# Substitutions in a minibinder against Endonuclease I

The target is Endonuclease I from a Paracoccaceae bacterium, possibly a single domain of it.

Target sequence: MLEYTIEHKYHPDFIKIINNKVIYLEAKGRFWDYPEYSKYIWIRKVLPEECELVFLFSDPYAPMPAAKKRKDGTKRSHAEWAKKNNFRWFSRDNLPDSWKDATD

Starting minibinder: SNPYLKAKRRRIFREIAREAERAGRRLSARDVKREMRRRLGRDARRYSDRDLDFLIWLYFYMYGYPPSN

Structure prediction before any mutation:
Amino acid sequence: MLEYTIEHKYHPDFIKIINNKVIYLEAKGRFWDYPEYSKYIWIRKVLPEECELVFLFSDPYAPMPAAKKRKDGTKRSHAEWAKKNNFRWFSRDNLPDSWKDATD
Amino acid sequence: SNPYLKAKRRRIFREIAREAERAGRRLSARDVKREMRRRLGRDARRYSDRDLDFLIWLYFYMYGYPPSN
Repeated sequence: MLEYTIEHKYHPDFIKIINNKVIYLEAKGRFWDYPEYSKYIWIRKVLPEECELVFLFSDPYAPMPAAKKRKDGTKRSHAEWAKKNNFRWFSRDNLPDSWKDATD
Repeated sequence: SNPYLKAKRRRIFREIAREAERAGRRLSARDVKREMRRRLGRDARRYSDRDLDFLIWLYFYMYGYPPSN
């Protein structure tokens, strides 16, 4: 049996330091598919405790890829997915002013 | 999530902004969008108009440029 590993690296769009916490900001249009959005759950699992991954959605109410229509006629949105998986998210409408003027 | 693409779009935005600053020009979201599309080349196809508008707004916001009209 041969054992091997593959290293993957994550690069956020922005890094912000708030109250000695490192916030990794991921700007996102729409997820492409299940492998893409499931990747972020794994990335969070390997983040140091003082780090947090936060999504910035272009369209937080856009349906997730391949989302099925629910009984009320809606499809699970990107915002709902983020909330269900315990990710904080923001959009243009509610990004905190304290995060303005971030540096790389 | 392509790290190359993230680095490229950010570098292009920063170049456009520095050129405007050197020329004493105010940044315009419309002009930045036109220039980013041109400099991104084929990679511009990866961005809907909505997504590019969002990114440009985000860059203005995060880098502290005045809001565009």

All structures here are generated by a model, and all outcomes are predicted from them rather than measured.

1. What does Lys6Arg do in the binder's first helix? Predicted affinity is far lower than for the starting design, which remains the current lead. Lys6 hydrogen-bonds to the backbone of target His11 and forms salt bridges with target Asp13 and Glu26. Arginine keeps the positive charge, but the variant cannot be placed reliably on the target, so there are no new contacts to explain the drop.

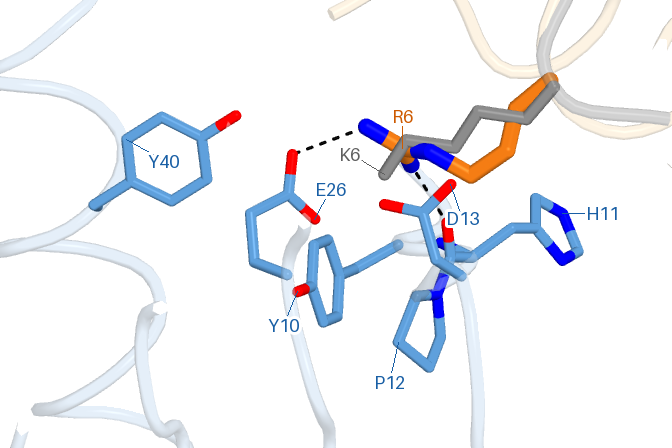
Lys6Arg near target His11, Asp13 and Glu26, with the old side chain in gray, the new one in orange and target residues in blue. In every panel, a dashed line is a polar contact in that particular model; some don't hold up in repeat predictions, and the text doesn't count them.

2. How does Leu58Ile, in the binder's fourth helix, compare? It is a poorer predicted binder. Both side chains rest against target Phe14 and Leu56. Nearby, binder Met62 gains contact with target Ala102, while binder Tyr61 and Tyr63 lose hydrogen bonds to target Asp97 and Asp104, respectively. Isoleucine branches closer to the backbone, and that shape may suit this hydrophobic patch less well.

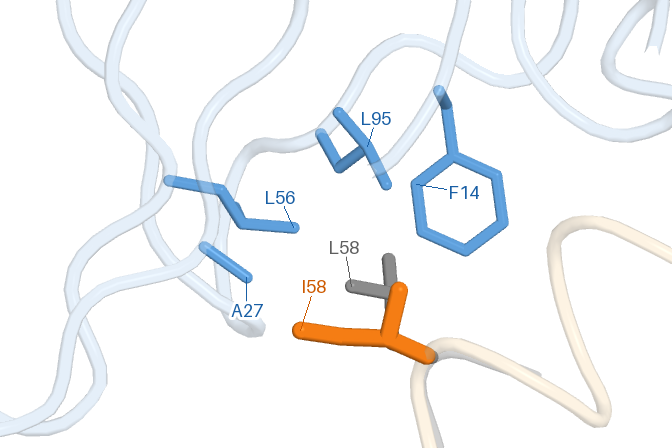
Leu58Ile beside target Phe14 and Leu56.

3. What follows from Met62Phe, a turn further along that helix? The variant scores above the starting design and becomes the current lead. Methionine touches target Phe14, and its backbone hydrogen-bonds to target Asp101 and Ala102. Phenylalanine keeps Phe14 and also reaches target Lys16, Leu25, Leu56, Leu95 and Trp99. The backbone bonds disappear, as do hydrogen bonds from binder Arg10, Tyr61 and Tyr63, so filling this largely hydrophobic pocket appears to outweigh them.

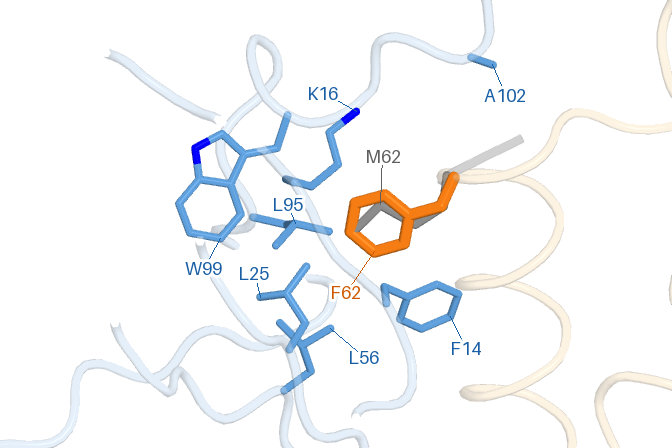
Met62Phe among target Phe14, Leu25, Leu56, Leu95 and Trp99.

4. How does the neighboring substitution Tyr61Phe fare? Predicted affinity is higher, and the current lead now carries both Phe61 and Phe62. Tyrosine lies against target Leu95 and Lys100 and hydrogen-bonds to the backbone of target Pro96. Phenylalanine gives up that bond but adds contact with target Asp97 and Trp99. Without the hydroxyl, the ring can probably settle more snugly.

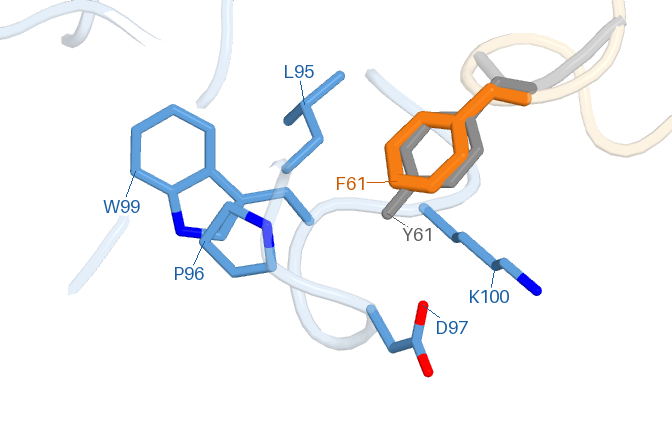
Tyr61Phe with target Leu95, Pro96, Asp97, Trp99 and Lys100.

5. What happens with Leu58Pro? This variant is a much poorer predicted binder. Proline still touches target Phe14 and Leu56, but binder Arg50 and Asp51 lose hydrogen bonds to target Ser58, and binder Phe54 gains target Ala27 and Lys28. Proline lacks the amide hydrogen needed within a helix and has less reach than leucine, so distortion and poorer filling may both contribute.

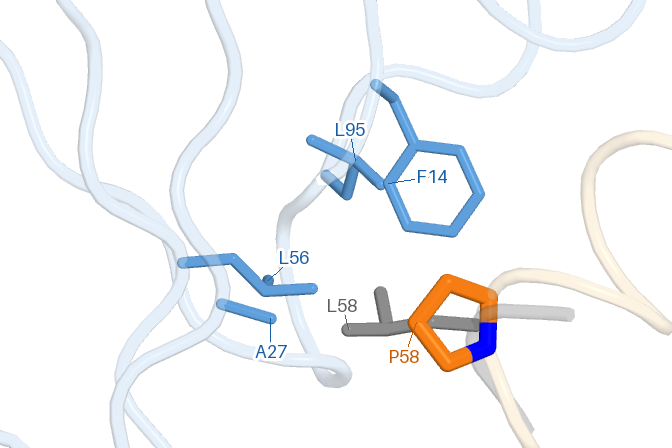
Leu58Pro near target Phe14, Ala27 and Leu56.

6. Where does Leu58Ala place the design? It scores far below the current lead. Alanine keeps target Phe14 but no longer reaches target Leu56. As with proline, the hydrogen bonds from binder Arg50 and Asp51 to target Ser58 vanish. Because alanine favors helices, the likelier cause here is the loss of hydrophobic bulk.

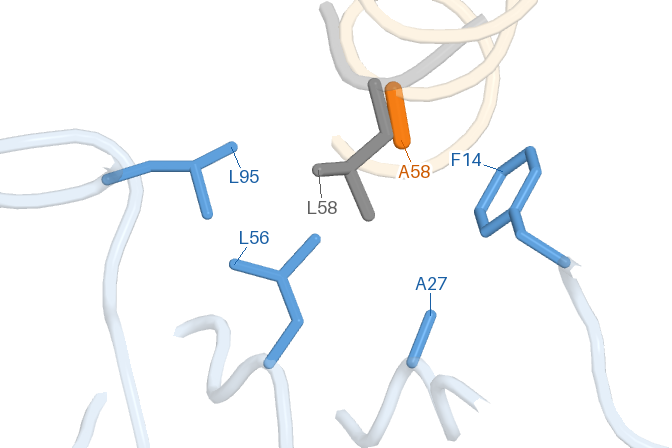
Leu58Ala alongside target Phe14 and Leu56.

7. What do Asp51Thr and Phe61Arg do together in the fourth helix? Predicted affinity is lower. Thr51 trades aspartate's hydrogen bond to target Ser58 for contact with target Gly29. Arg61 abandons the ring's seat against target Leu95, Asp97 and Trp99 and only grazes target Lys100, Asp101 and Ala102. That lost packing is a plausible cause, although the two substitutions cannot be separated.

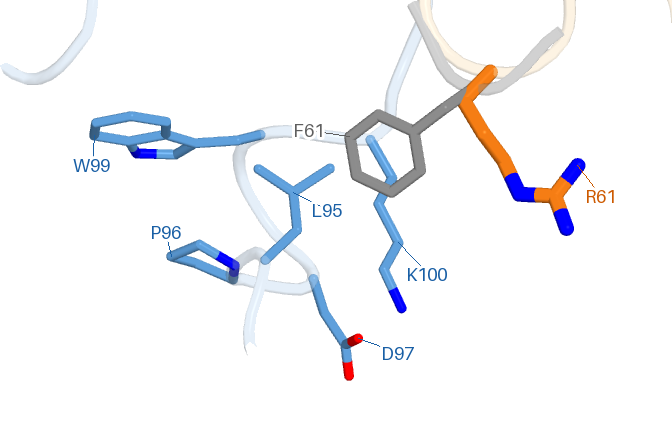
Phe61Arg beside target Leu95, Asp97, Trp99 and Lys100.

8. How does the pair Arg9Leu and Arg50Thr compare? The variant is a poorer predicted binder. In the first helix, Arg9 forms a salt bridge with target Asp13. In the fourth, Arg50 forms one with target Asp59 and hydrogen-bonds to the backbone of target Ser58. Neither uncharged replacement keeps a lasting contact, and binder Asp51 and Phe62 lose target Ser58 and Leu95, respectively. Charge pairing seems useful, though each arginine's share is unknown.

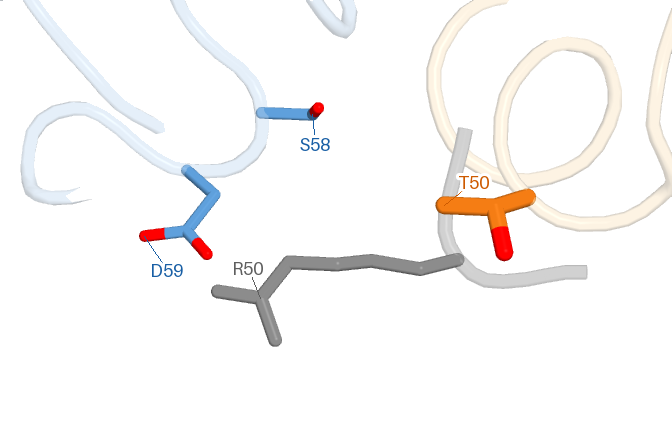
Arg50Thr next to target Ser58 and Asp59.

9. What is the effect of Lys6Tyr? It scores below the current lead. The ring lies against target His11 and Asp13, but lysine's hydrogen bond to the His11 backbone and salt bridge to target Glu26 are gone. Binder Arg50 also ends up near the like-charged target Arg30. An aromatic ring seems a poor exchange for an amine at this acidic site.

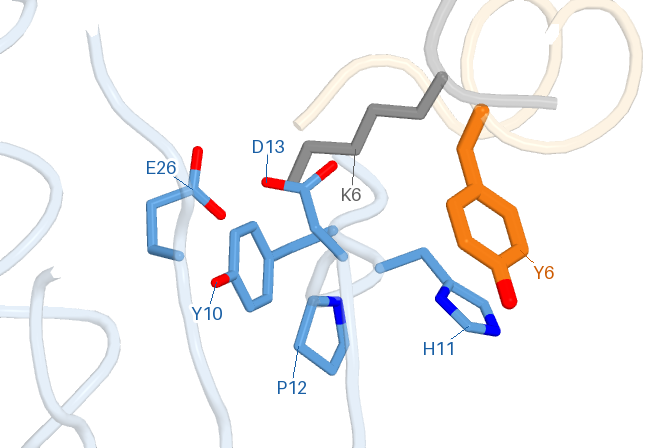
Lys6Tyr with target His11, Asp13 and Glu26.

10. How does Lys6Arg behave now that Phe61 and Phe62 are present? Predicted affinity is again lower, though less severely than in the first variant. Arginine keeps the hydrogen bond to target His11 and the salt bridge to Glu26, adds a salt bridge to Asp13, and lies against His11 and Pro12. These contacts do not explain the result, a reminder that a busier interface need not score higher.

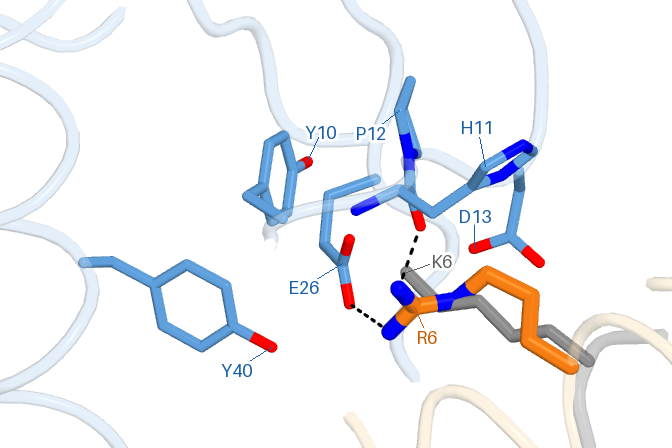
Lys6Arg among target His11, Pro12, Asp13 and Glu26.

11. What comes of Leu58Ser? It is a far poorer predicted binder than the current lead. Serine touches target Phe14 but misses target Leu56, while binder Phe54 loses target Arg92 and gains Ala27. A small polar side chain probably leaves the hydrophobic patch underfilled and its own hydroxyl without a good partner.

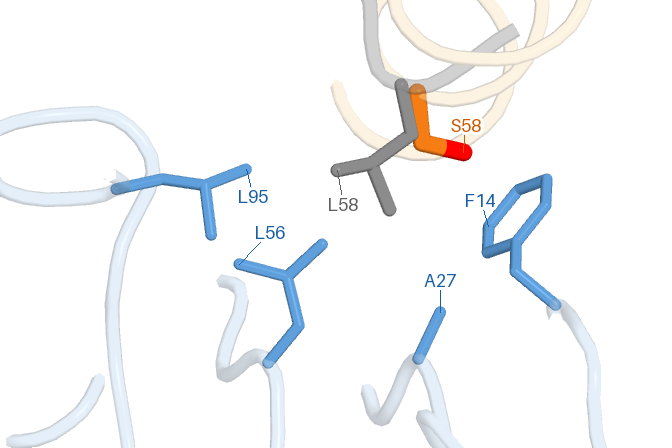
Leu58Ser near target Phe14 and Leu56.

12. How does Lys6Asn turn out? The variant scores below the current lead. Asparagine keeps the hydrogen bond to the target His11 backbone, but loses contact with target Asp13 and replaces the Glu26 salt bridge with a neutral hydrogen bond. Binder Arg9 and Asp51 gain contacts with target Ala27 and Gly29, respectively, to no net benefit. Taken with arginine, this suggests that lysine's particular shape matters along with its charge.

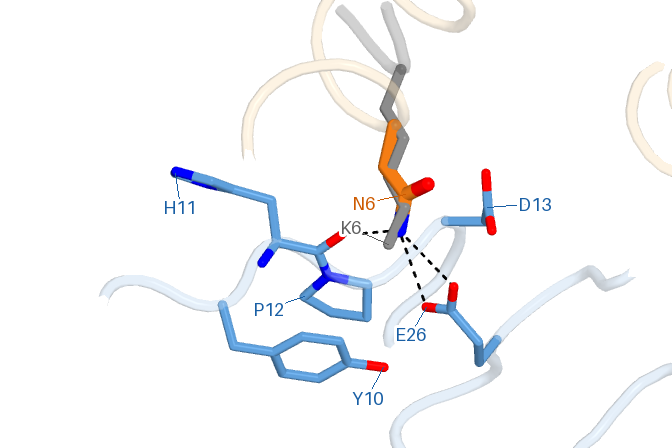
Lys6Asn beside target His11, Asp13 and Glu26.

13. What do Pro3Asp, in the first helix, and Tyr63Arg, in the fourth, do in combination? Predicted affinity is essentially unchanged, and the current lead stays. Pro3 rests against target His11, whereas aspartate only brushes His11 and Lys9. Tyr63 touches target Phe14, whereas arginine finds no consistent partner. Both original contacts appear dispensable, unless opposing effects cancel.

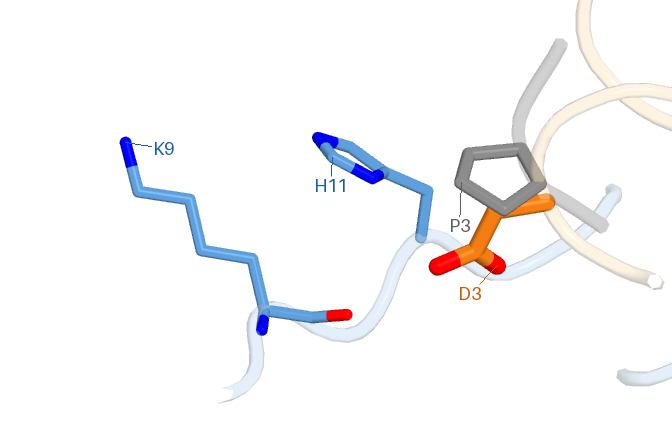
Pro3Asp near target Lys9 and His11.

14. Where does Phe62Leu leave the design? It is a poorer predicted binder. Leucine retains target Phe14, Leu25 and Trp99 but falls short of target Leu56 and Leu95. With the earlier methionine result, this suggests that hydrophobicity alone is not enough and that the pocket favors a broad ring.

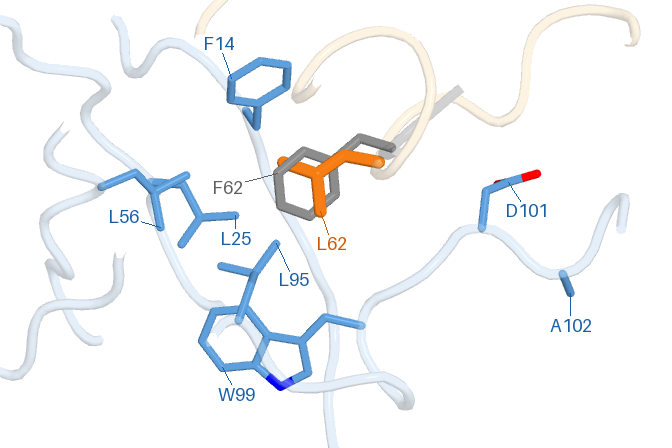
Phe62Leu among target Phe14, Leu25, Leu56, Leu95 and Trp99.

15. What results from combining Pro3Ala with Asp51Phe? This variant scores above the current lead and replaces it, so both substitutions carry forward. Ala3 makes only glancing contact with target His11, which proline rested against. Phe51 gives up aspartate's hydrogen bond to target Ser58 and spreads across target Ala27, Lys28 and Gly29. The newly covered surface is a plausible source of the gain, but neither substitution is tested alone.

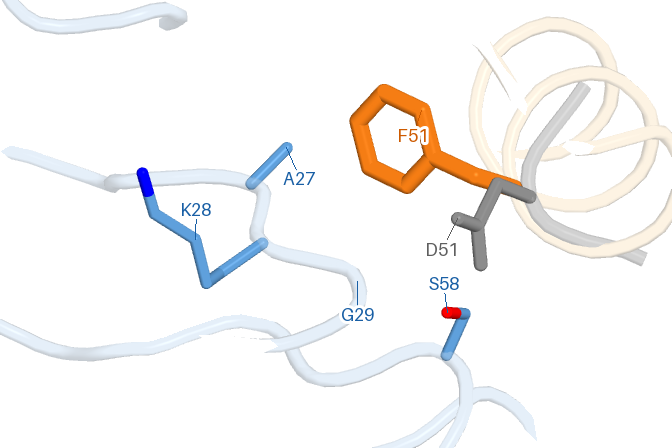
Asp51Phe with target Ala27, Lys28, Gly29 and Ser58.

16. How do Ala3Ser and Trp57Phe fare together? The variant scores about level with the current lead and is not kept. Like alanine, Ser3 only skims target His11, and it also brushes target Lys9. In the fourth helix, the smaller ring at 57 keeps target Arg92 but loses Leu95. Binder Phe62 gains target Leu56, while binder Phe61 loses target Asp97. These small changes may offset one another.

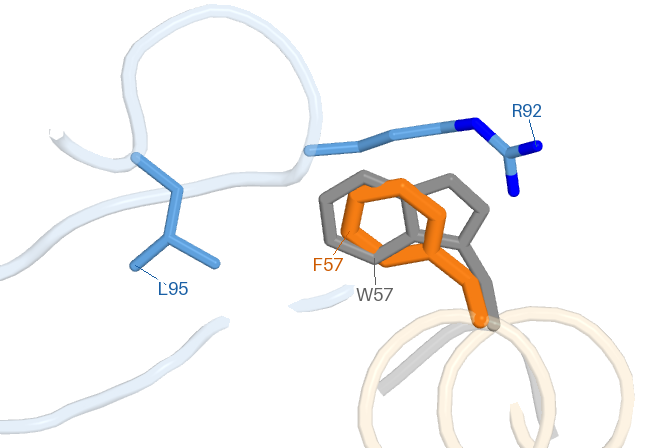
Trp57Phe beside target Arg92 and Leu95.

17. What does Phe54Arg do in the fourth helix? Predicted affinity is much lower. Binder Phe54 nestles against target Leu56, Phe57, Ser58 and Arg92, and with arginine there the model finds no dependable binding arrangement. No new contacts can be read, but putting a positive charge on a partly hydrophobic surface near Arg92 probably removes an anchor.

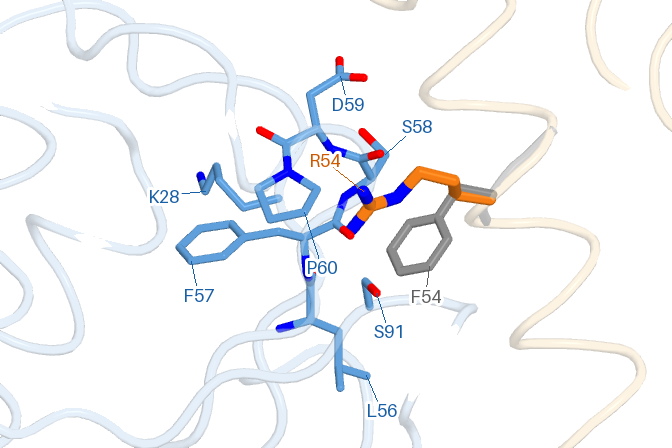
Phe54Arg, with the variant laid onto the earlier design's pose, near target Leu56, Phe57 and Ser58.

18. How does Leu58Ala compare now that Ala3 and Phe51 are present? It scores below the current lead, by a smaller margin than in variant 6. Alanine again keeps target Phe14 and loses target Leu56, and binder Phe54 loses target Arg92. Phe51 may cushion the loss, but the patch still seems to need leucine's bulk.

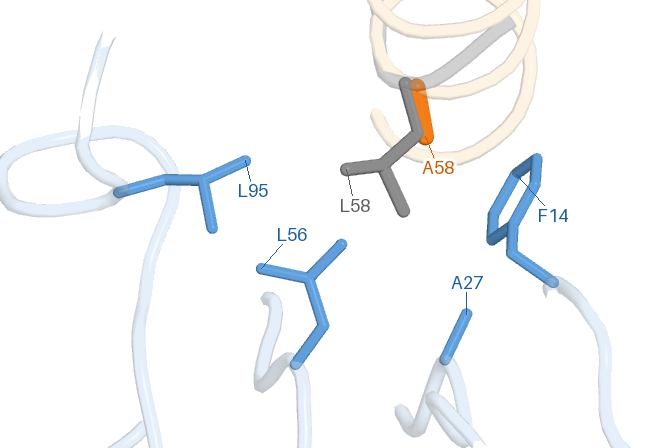
Leu58Ala near target Phe14, Ala27, Leu56 and Leu95.

The best design overall is variant 15, which carries Pro3Ala, Asp51Phe, Tyr61Phe and Met62Phe. It is a far better predicted binder than the starting design, and its interface is modelled with confidence.

Final sequence: SNAYLKAKRRRIFREIAREAERAGRRLSARDVKREMRRRLGRDARRYSDRFLDFLIWLYFFFYGYPPSN

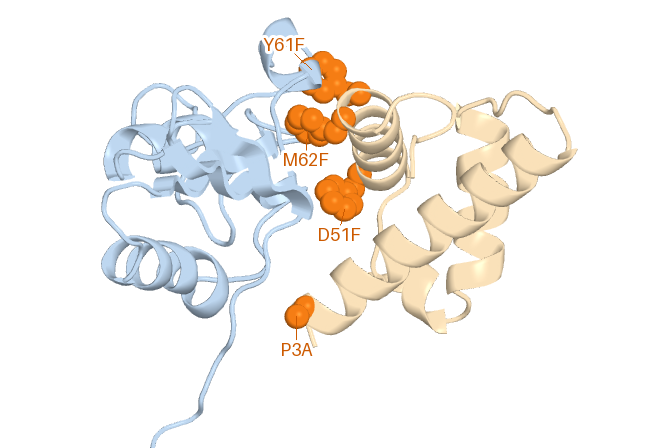
The whole final complex, with the target in pale blue, the binder in pale orange and the side chains that differ from the start as orange spheres.

For this target, the predictions favor a closely fitted hydrophobic face on the binder's fourth helix. They favor phenylalanine at 54 against target Leu56 and Phe57, leucine at 58 across target Phe14 and Leu56, phenylalanine at 61 beside target Leu95 and Trp99, and phenylalanine at 62 in the pocket lined by target Phe14, Leu25, Leu95 and Trp99. Phenylalanine at 51, over target Ala27 to Gly29, also looks useful, though the evidence comes from a paired substitution.

Around that face, the predictions favor lysine specifically at binder position 6, near target Asp13 and Glu26. Less certainly, they favor keeping binder Arg9 and Arg50 opposite target Asp13 and Asp59. Binder positions 3, 57 and 63 appear more tolerant in the pairs tested. The predictions weigh against proline, isoleucine or small side chains at 58, arginine at 54 and probably at 61, and leucine or methionine at 62.